# Reshaping a nanobody against RB1-inducible coiled-coil protein 1

A loop tyrosine, surrounded by the nanobody's side chains and backbone, is the landmark of this site on RB1-inducible coiled-coil protein 1.

Target: MLYIFHVDTGTTITFDIKLALQSVAQLKEAIERECGVAAAQQVLLMSGGESLEPNARVCSYSAGTDTNPIYLFSKSAIESPLPPMPSIDYGSGEFWRAFFSAYRARD

Starting nanobody: QVQLVESGGGLVQAGGSLRLSCAASGSTFRPILMGWYRQAPGKQREVVATSLSGGPTNYADSVKGRFTISRDNDKNTVDLQMNNLKPEDTADYYCRALYLDSGGYLYDYWGQGTQVTVSS

Co-folded model of the target and the binder:
């Protein structure tokens, strides 16, 4: 099984492992069909903070197991504590430092 | 190293109430997600309630209106108030915390669990 942890809802989504042979773009379409988060609104991360690239094969990433799932955030869940930004690179240290700073400020 | 400790489990009559508490220690910032999960004998672990920091709470359909998740920022705890308990709520209840650091690394922790038994 291919394991996706939907952080917004705290739920796990599973797919047939054959989906790992497809592109990340195709995975996002499958996720949209399963949980309703539009593909364009999906942020897919590995536990190490790397963002999954749409054109890469899912199996090229060391993630997707029950103990090391692919982490799904909706953009609204990640971006709501942040000021508007002209562009966002979810795999960058700049984004995560900004998110972490805003996250601390809310408390 | 983060540790999660659950408390508040026990035996209760149907229709009764319990309050579970989870204390997170070993980190100076709070998790991005805290939640409660449960596992009944012979069943898969399922989500009960989650609280995304700065975002929504989510409840399993089977517990909506009966269970309430809440956080205490001063005590670094998350609680689950369980009202109108039913025999089908009998399970081991687990606290979960997902941390996100300033480098974007995700750290996923589970507590050891607390047993809730609801007698009819």
């Amino acid at each position: 099984m291919l394991y996706i942890f939907h952080v917004d809802t705290g739920t796990t989504i599973t797919f047939d492992i054959k989906l790992a042979l497809q592109s990340v773009a195709q995975l996002k379409e499958a996720i949209e069909r399963e949980c309703g988060v539009a593909a364009a609104q999906q942020v897919l991360l590995m536990s190490g903070g790397e963002s999954l690239e749409p054109n890469a094969r899912v199996c090229s990433y060391s993630a997707g197991t029950d103990t090391n799932p692919i982490y799904l955030f909706s953009k609204s869940a990640i971006e709501s504590p942040l000021p508007p930004m002209p562009s966002i690179d979810y795999g960058s240290g700049e984004f995560w430092r900004a998110f972490f700073s805003a996250y601390r400020a809310r408390d | 190293q983060v540790q999660l400790v659950e408390s508040g489990g026990g035996l209760v009559q149907a229709g009764g109430s319990l309050r579970l508490s989870c204390a997170a220690s070993g980190s100076t910032f709070r998790p991005i997600l805290m939640g409660w999960y449960r596992q009944a004998p012979g069943k898969q672990r399922e989500v009960v309630a989650t609280s995304l920091s700065g975002g929504p709470t989510n409840y399993a359909d089977s517990v909506k209106g009966r269970f309430t998740i809440s956080r205490d920022n001063d005590k670094n705890t998350v609680d689950l108030q369980m009202n109108n308990l039913k025999p089908e709520d009998t399970a081991d209840y687990y606290c979960r915390a997902l941390y996100l650091d300033s480098g974007g690394y995700l750290y996923d922790y589970w507590g050891q669990g607390t047993q809730v038994t609801v007698s009819s």

That landmark is the target's Tyr103. Numbering runs sequentially along each chain, without an antibody scheme. All structures and outcomes here are computed, not measured. Each candidate changes the nanobody and is compared with the baseline, the best design so far.

## Leu106→Phe

What does an aromatic ring do in CDR3?

Result: This candidate ranks far better and becomes the baseline. Leucine lies against the target's Ser47 and Tyr71. Phenylalanine keeps both contacts and the backbone hydrogen bond to Ser47, and also reaches Phe73. Its broad ring probably fills this aromatic patch more fully.

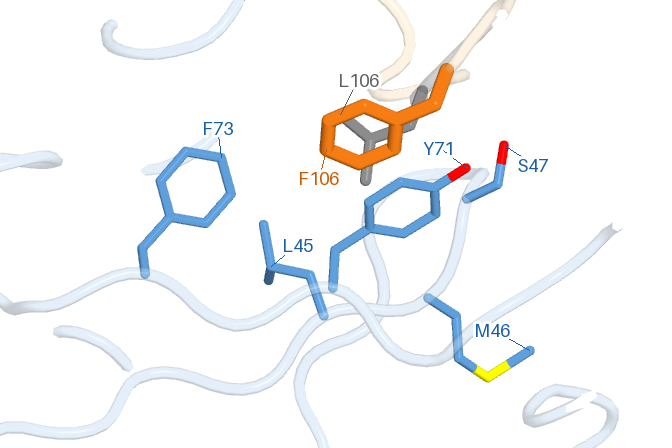
Leu106→Phe near Ser47, Tyr71 and Phe73, with the old side chain gray, the new one orange and target residues blue. Only one of the repeated predictions is pictured each time, with dashes for its possible hydrogen bonds; the text counts only contacts that most of the models share.

## Phe29→Ser and Tyr105→Asp

Can small polar residues replace rings in CDR1 and CDR3?

Result: Predicted binding weakens sharply. Binder Phe29 rests on the target's Arg104, and Tyr105 on Gly48. The candidate has no reliable placement, so lost packing is only a plausible explanation.

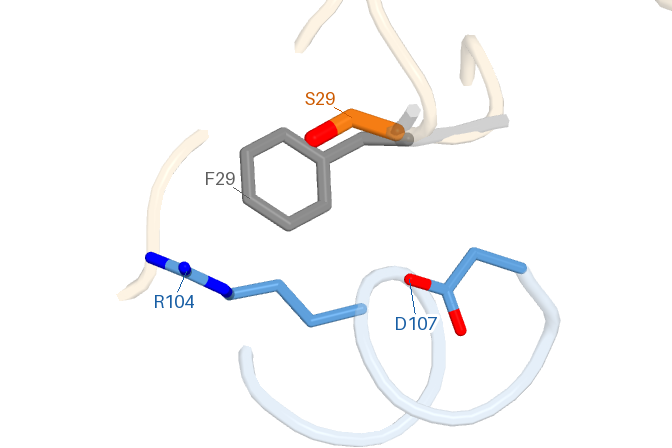
Phe29→Ser near target Arg104 and Asp107, with the candidate overlaid on the earlier pose.

## Leu52→Phe and Phe106→Leu

What if CDR2 gains a ring while CDR3 gives one up?

Result: The pair ranks far worse. Phe52 turns glancing contacts with the target's Val7, Asp8 and Ala77 into packing and adds Phe73. Leu106, however, stops packing against Ser47 and Phe73. Undoing the earlier gain probably matters, though Phe52 may contribute.

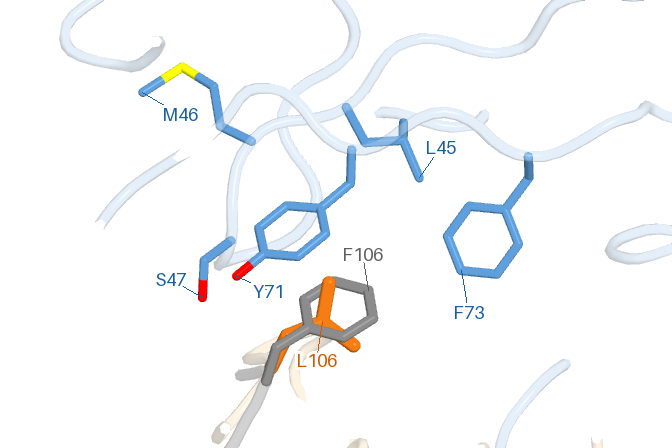
Phe106→Leu near target Ser47, Tyr71 and Phe73.

## Ile32→Val and Gly55→Gln

How does trimming CDR1 combine with a longer polar residue in CDR2?

Result: This is a better predicted binder, and both changes enter the baseline. Val32 keeps isoleucine's contact with the target's Tyr103 but loses Phe73. Gly55 only grazes Ser80, whereas glutamine lies along helical Ser76 and Ala77, hydrogen-bonding to Ser76's side chain and backbone. The pair alone cannot apportion credit.

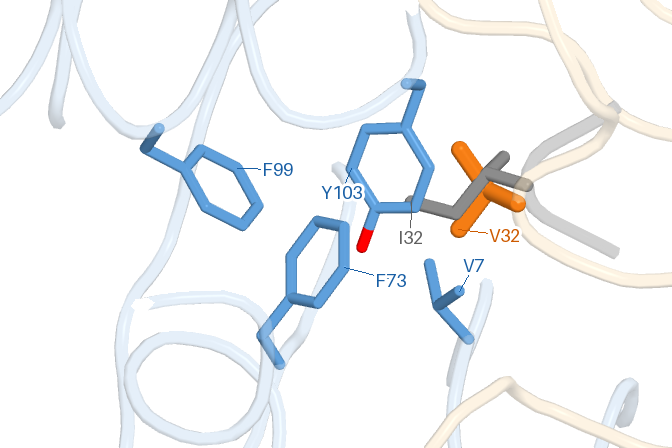
Ile32→Val near target Phe73 and Tyr103.

## Tyr105→Ser and Phe106→Met

Can CDR3 do without these neighbouring rings?

Result: The candidate ranks far worse. Tyr105 covers the target's Ser47 and Gly48, which serine merely brushes. Met106 retains Leu45, Tyr71 and Phe73 but stops packing against Ser47. Thinner coverage of that loop may be the cost.

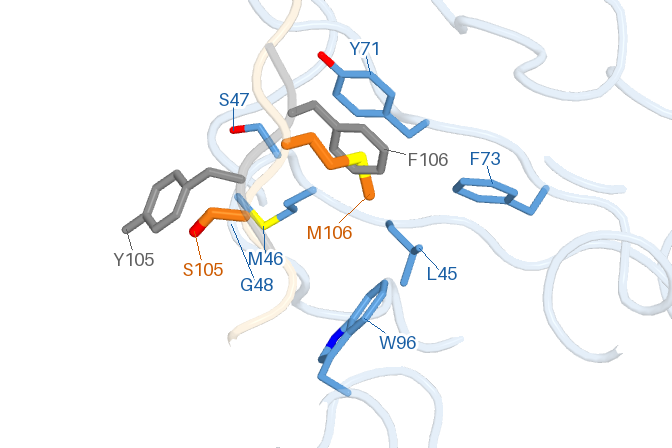
Tyr105→Ser and Phe106→Met near target Ser47, Gly48, Tyr71 and Phe73.

## Val32→Lys and Leu98→Trp

What follows from adding charge to CDR1 and bulk to CDR3?

Result: Predicted binding is much weaker, and the nanobody docks differently. Lys32 leaves the target's Tyr103 for Leu45, Gly49 and Ser51. Trp98 trades leucine's contacts with Phe5, Val7 and Tyr71 for Leu45 and Phe73. Either may fit the original hydrophobic surface poorly.

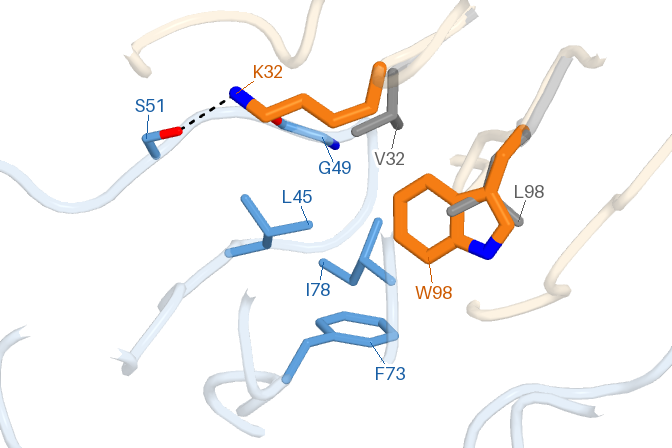
Val32→Lys and Leu98→Trp near target Leu45, Ser51 and Phe73, with the old binder overlaid on the new pose.

## Phe106→Gln

Can an amide stand in for this CDR3 ring?

Result: Glutamine makes a far poorer predicted binder. The pose changes, and of phenylalanine's target partners, Leu45, Ser47, Tyr71 and Phe73, only Phe73 remains. A polar amide probably gains little on this largely nonpolar patch.

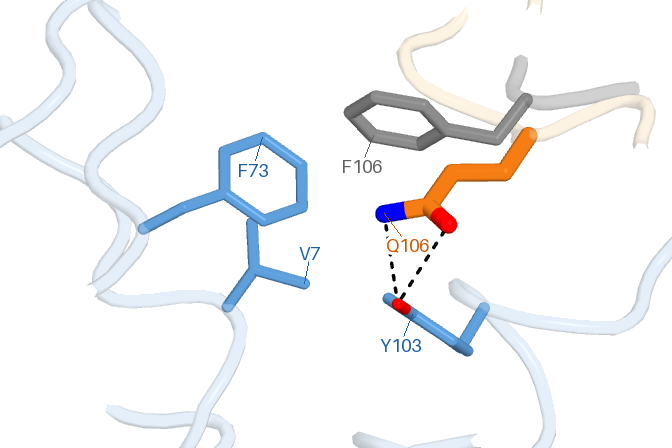
Phe106→Gln near target Val7, Phe73 and Tyr103, with the old binder overlaid on the new pose.

## Gly104→Gln

What happens when this CDR3 glycine acquires a side chain?

Result: The change ranks far worse. Gly104 pairs its backbone with those of the target's Gly48 and Gly49. Glutamine, in a different pose, bonds to Thr67's backbone and rests on Tyr71. The original close approach may require glycine's small size or flexibility.

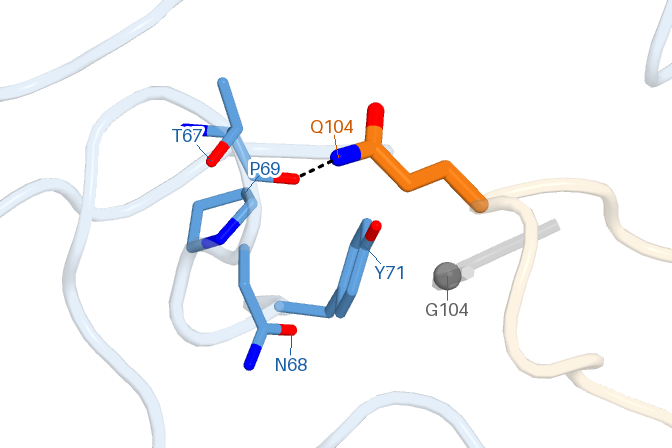
Gly104→Gln near target Thr67 and Tyr71, with the old binder overlaid on the new pose.

## Val32→Phe and Asp101→Trp

How do extra rings in CDR1 and CDR3 fare?

Result: They are predicted to weaken binding greatly. The nanobody repositions, with residue 32 moving from the target's Tyr103 to Val7. Asp101 only skims Phe100, while tryptophan lies along Pro83 through Pro86. Fresh contacts apparently fail to repay the lost arrangement.

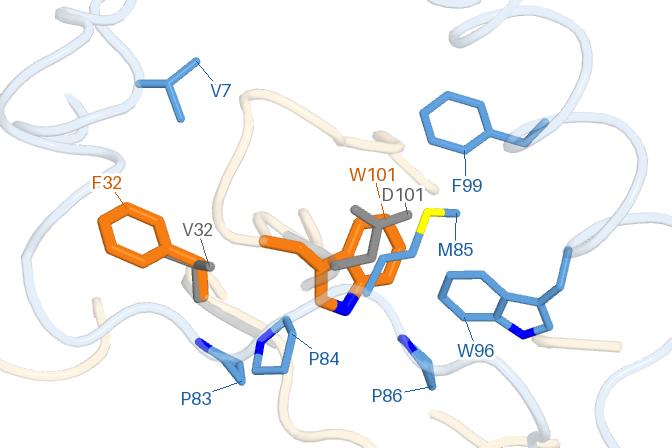
Val32→Phe and Asp101→Trp near target Val7 and Pro83 through Pro86, with the old binder overlaid on the new pose.

## Val32→Ile

What does restoring CDR1's isoleucine do?

Result: It ranks about the same, and valine stays. Isoleucine keeps the target's Tyr103 and regains Phe73, while binder Ser53 loses its bond to Ser80. Either branched side chain seems adequate, pointing to Gln55 as the source of the earlier gain.

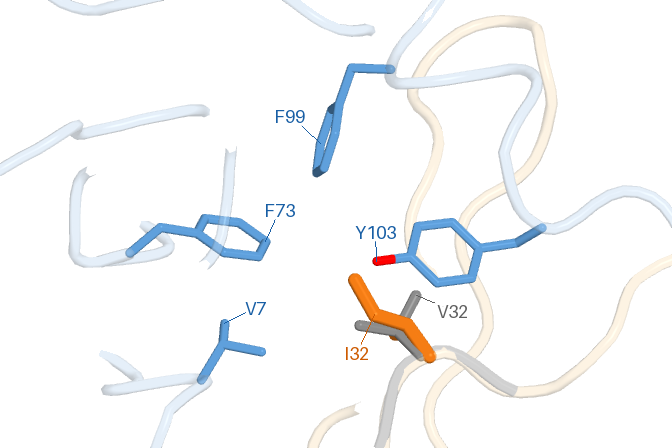
Val32→Ile near target Phe73 and Tyr103.

## Gly103→Lys

How does a positive charge fare at this CDR3 position?

Result: Predicted binding is essentially unchanged, so the baseline stands. Glycine hardly meets the target's Gly48 and Gly49, and lysine adds only a brush with Phe100. Its side chain probably remains in solvent.

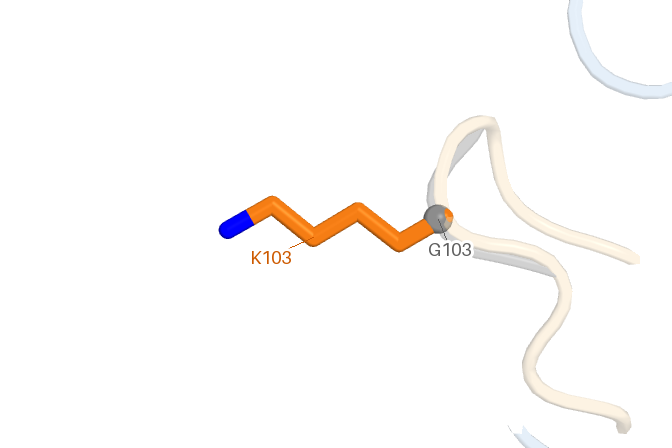
Gly103→Lys, with no target residue close enough to be drawn.

## Phe106→Met

Can a flexible hydrophobic chain alone replace this CDR3 ring?

Result: Methionine ranks far worse. It still meets the target's Leu45, Ser47, Tyr71 and Phe73, so local contacts do not explain the drop. A flat, rigid ring may fit more snugly. CDR1 also loses hydrogen bonds to the target's Ala102 and Ala105.

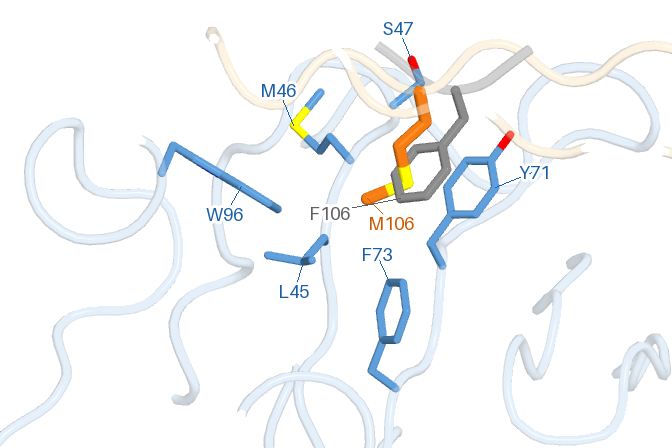
Phe106→Met near target Leu45, Ser47, Tyr71 and Phe73.

## Leu52→Ser and Leu98→Phe

What if a CDR2 leucine shrinks while a CDR3 leucine grows?

Result: The candidate is a poorer predicted binder. Ser52 keeps the target's Asp8 but swaps packing on Val7 for a hydrogen bond to its backbone. Phe98 retains Phe5, Val7 and Tyr71, while binder Leu33 loses Phe5. Lost hydrophobic cover or crowding could be responsible.

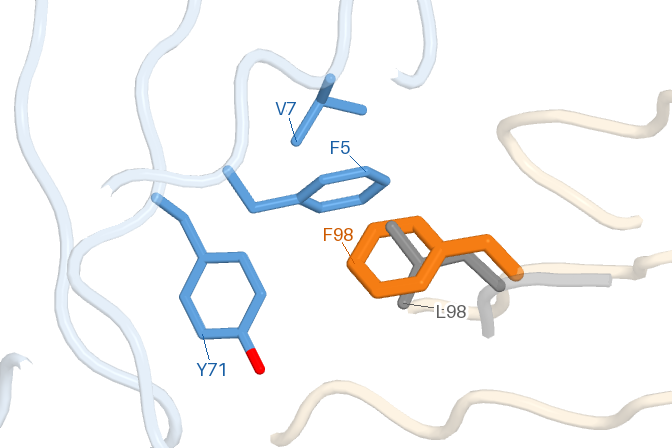
Leu98→Phe near target Phe5, Val7 and Tyr71.

## Gln55→Gly

What does returning this CDR2 position to glycine do?

Result: The reversal is predicted to weaken binding. Glutamine's hydrogen bonds to the target's Ser76 and its packing along that helix vanish, and glycine makes no lasting contact. This isolates Gln55's contribution, probably its reach and its amide together.

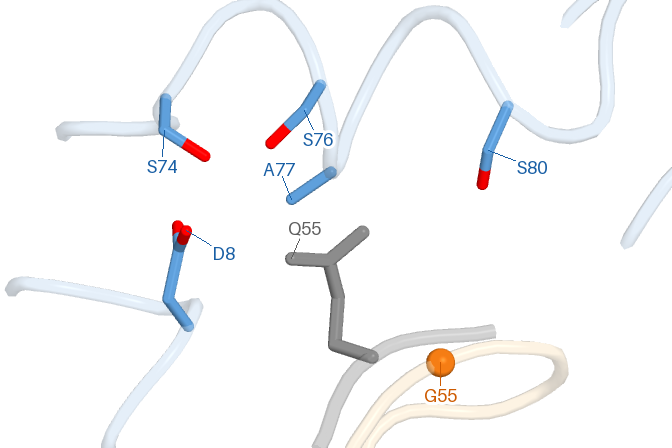
Gln55→Gly near target Ser76, Ala77 and Ser80.

## Gly54→Leu and Phe106→Ser

Can a larger CDR2 residue accompany a smaller one in CDR3?

Result: This combination ranks far worse and adopts another pose. Residue 54 moves from the fringe of the target's Ser80 to Ser51 and Glu53. Ser106 abandons the aromatic patch for a backbone bond with Ala98. Losing the ring is a likely cause, though not isolated here.

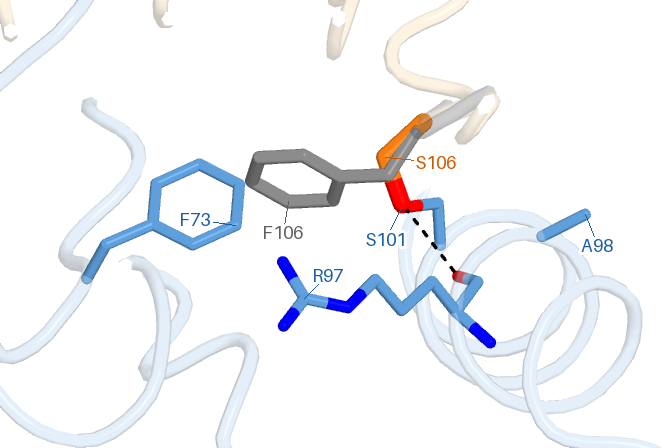
Phe106→Ser near target Phe73 and Ala98, with the old binder overlaid on the new pose.

## Phe29→Trp and Gly54→Leu

What comes of enlarging residues in CDR1 and CDR2?

Result: The pair ranks worse. Trp29 keeps the target's Arg104 but loses Tyr103. Leu54 reaches Pro81, while neighbouring Gln55 loses its packing and side-chain bond with Ser76. Added bulk may disturb either loop.

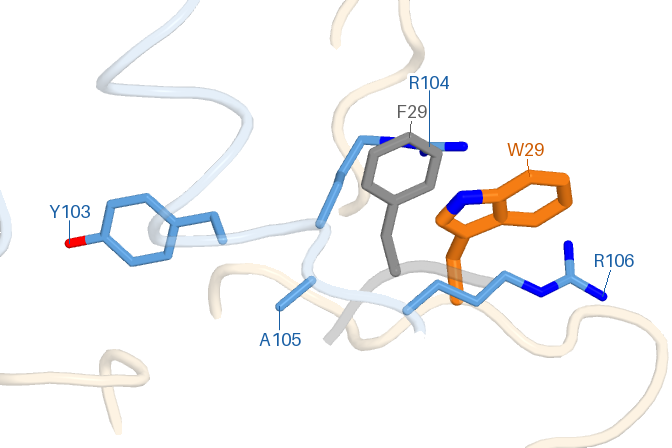
Phe29→Trp near target Tyr103 and Arg104.

## Arg30→Leu and Leu33→Asn

What if CDR1 swaps its polar and nonpolar positions?

Result: Predicted binding weakens. Leu30 keeps the backbone bond to the target's Tyr103 and adds packing there, but loses arginine's bond to Ala102's backbone. Asn33 exchanges packing on Phe5 for a bond to Val7's backbone. Gln55's hold on Ser76 also loosens, leaving several possible causes.

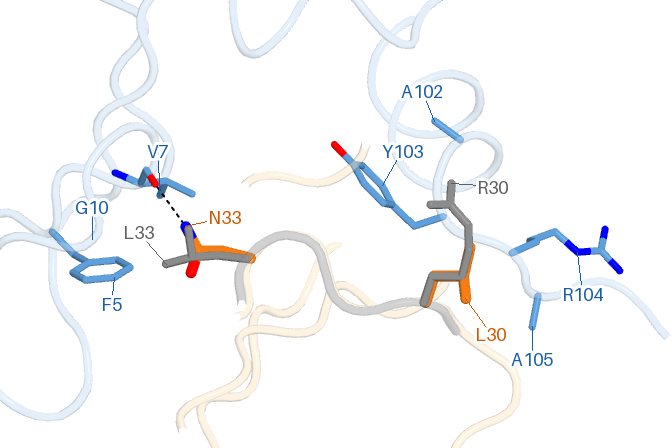
Arg30→Leu and Leu33→Asn near target Phe5, Val7, Ala102 and Tyr103.

## Leu100→Tyr

How does tyrosine compare with this CDR3 leucine?

Result: It is a much poorer predicted binder. Leucine nestles among the target's Phe99, Phe100 and Tyr103. Tyrosine keeps only Phe100 and turns toward Trp96 and Arg97, while CDR1 loses bonds to Ala102 and Ala105. The ring seems too large for leucine's niche.

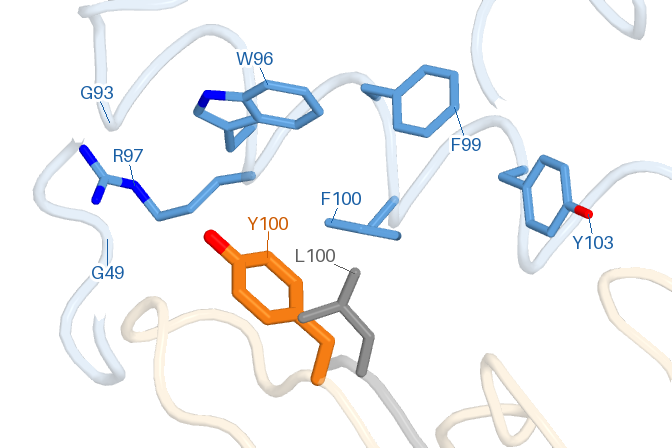
Leu100→Tyr near target Trp96, Arg97, Phe99, Phe100 and Tyr103.

## What this target wants

The best design carries Ile32→Val, Gly55→Gln and Leu106→Phe. It ranks far better than the start, with a confidently predicted interface.

Final nanobody: QVQLVESGGGLVQAGGSLRLSCAASGSTFRPVLMGWYRQAPGKQREVVATSLSGQPTNYADSVKGRFTISRDNDKNTVDLQMNNLKPEDTADYYCRALYLDSGGYFYDYWGQGTQVTVSS

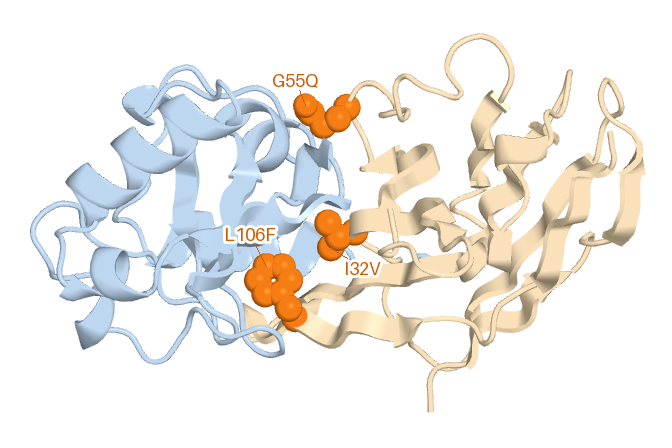
The whole complex, with the target pale blue, the binder pale orange and side chains that differ from the start as orange spheres.

The predictions favor phenylalanine at binder position 106, against the target's Leu45, Tyr71 and Phe73, over leucine, methionine or glutamine. They also favor Gln55 reaching Ser76, Gly104 pairing with the Gly48–Gly49 backbone, and a compact Leu100 among the target's rings. Position 32 accepts valine or isoleucine, and position 103 tolerates lysine.

Binder Phe29, Arg30, Leu33, Leu52, Leu98 and Tyr105 look worth keeping, although they change only in pairs. Tyr37, Val47, Thr50 and Asn58 hold the target's Thr9–Thr11 stretch, but remain untested.

The predictions argue against putting polar residues on the aromatic patch, or adding bulk at binder positions 100 and 104. On this target, a new contact is not necessarily a gain when an established fit is lost to make it.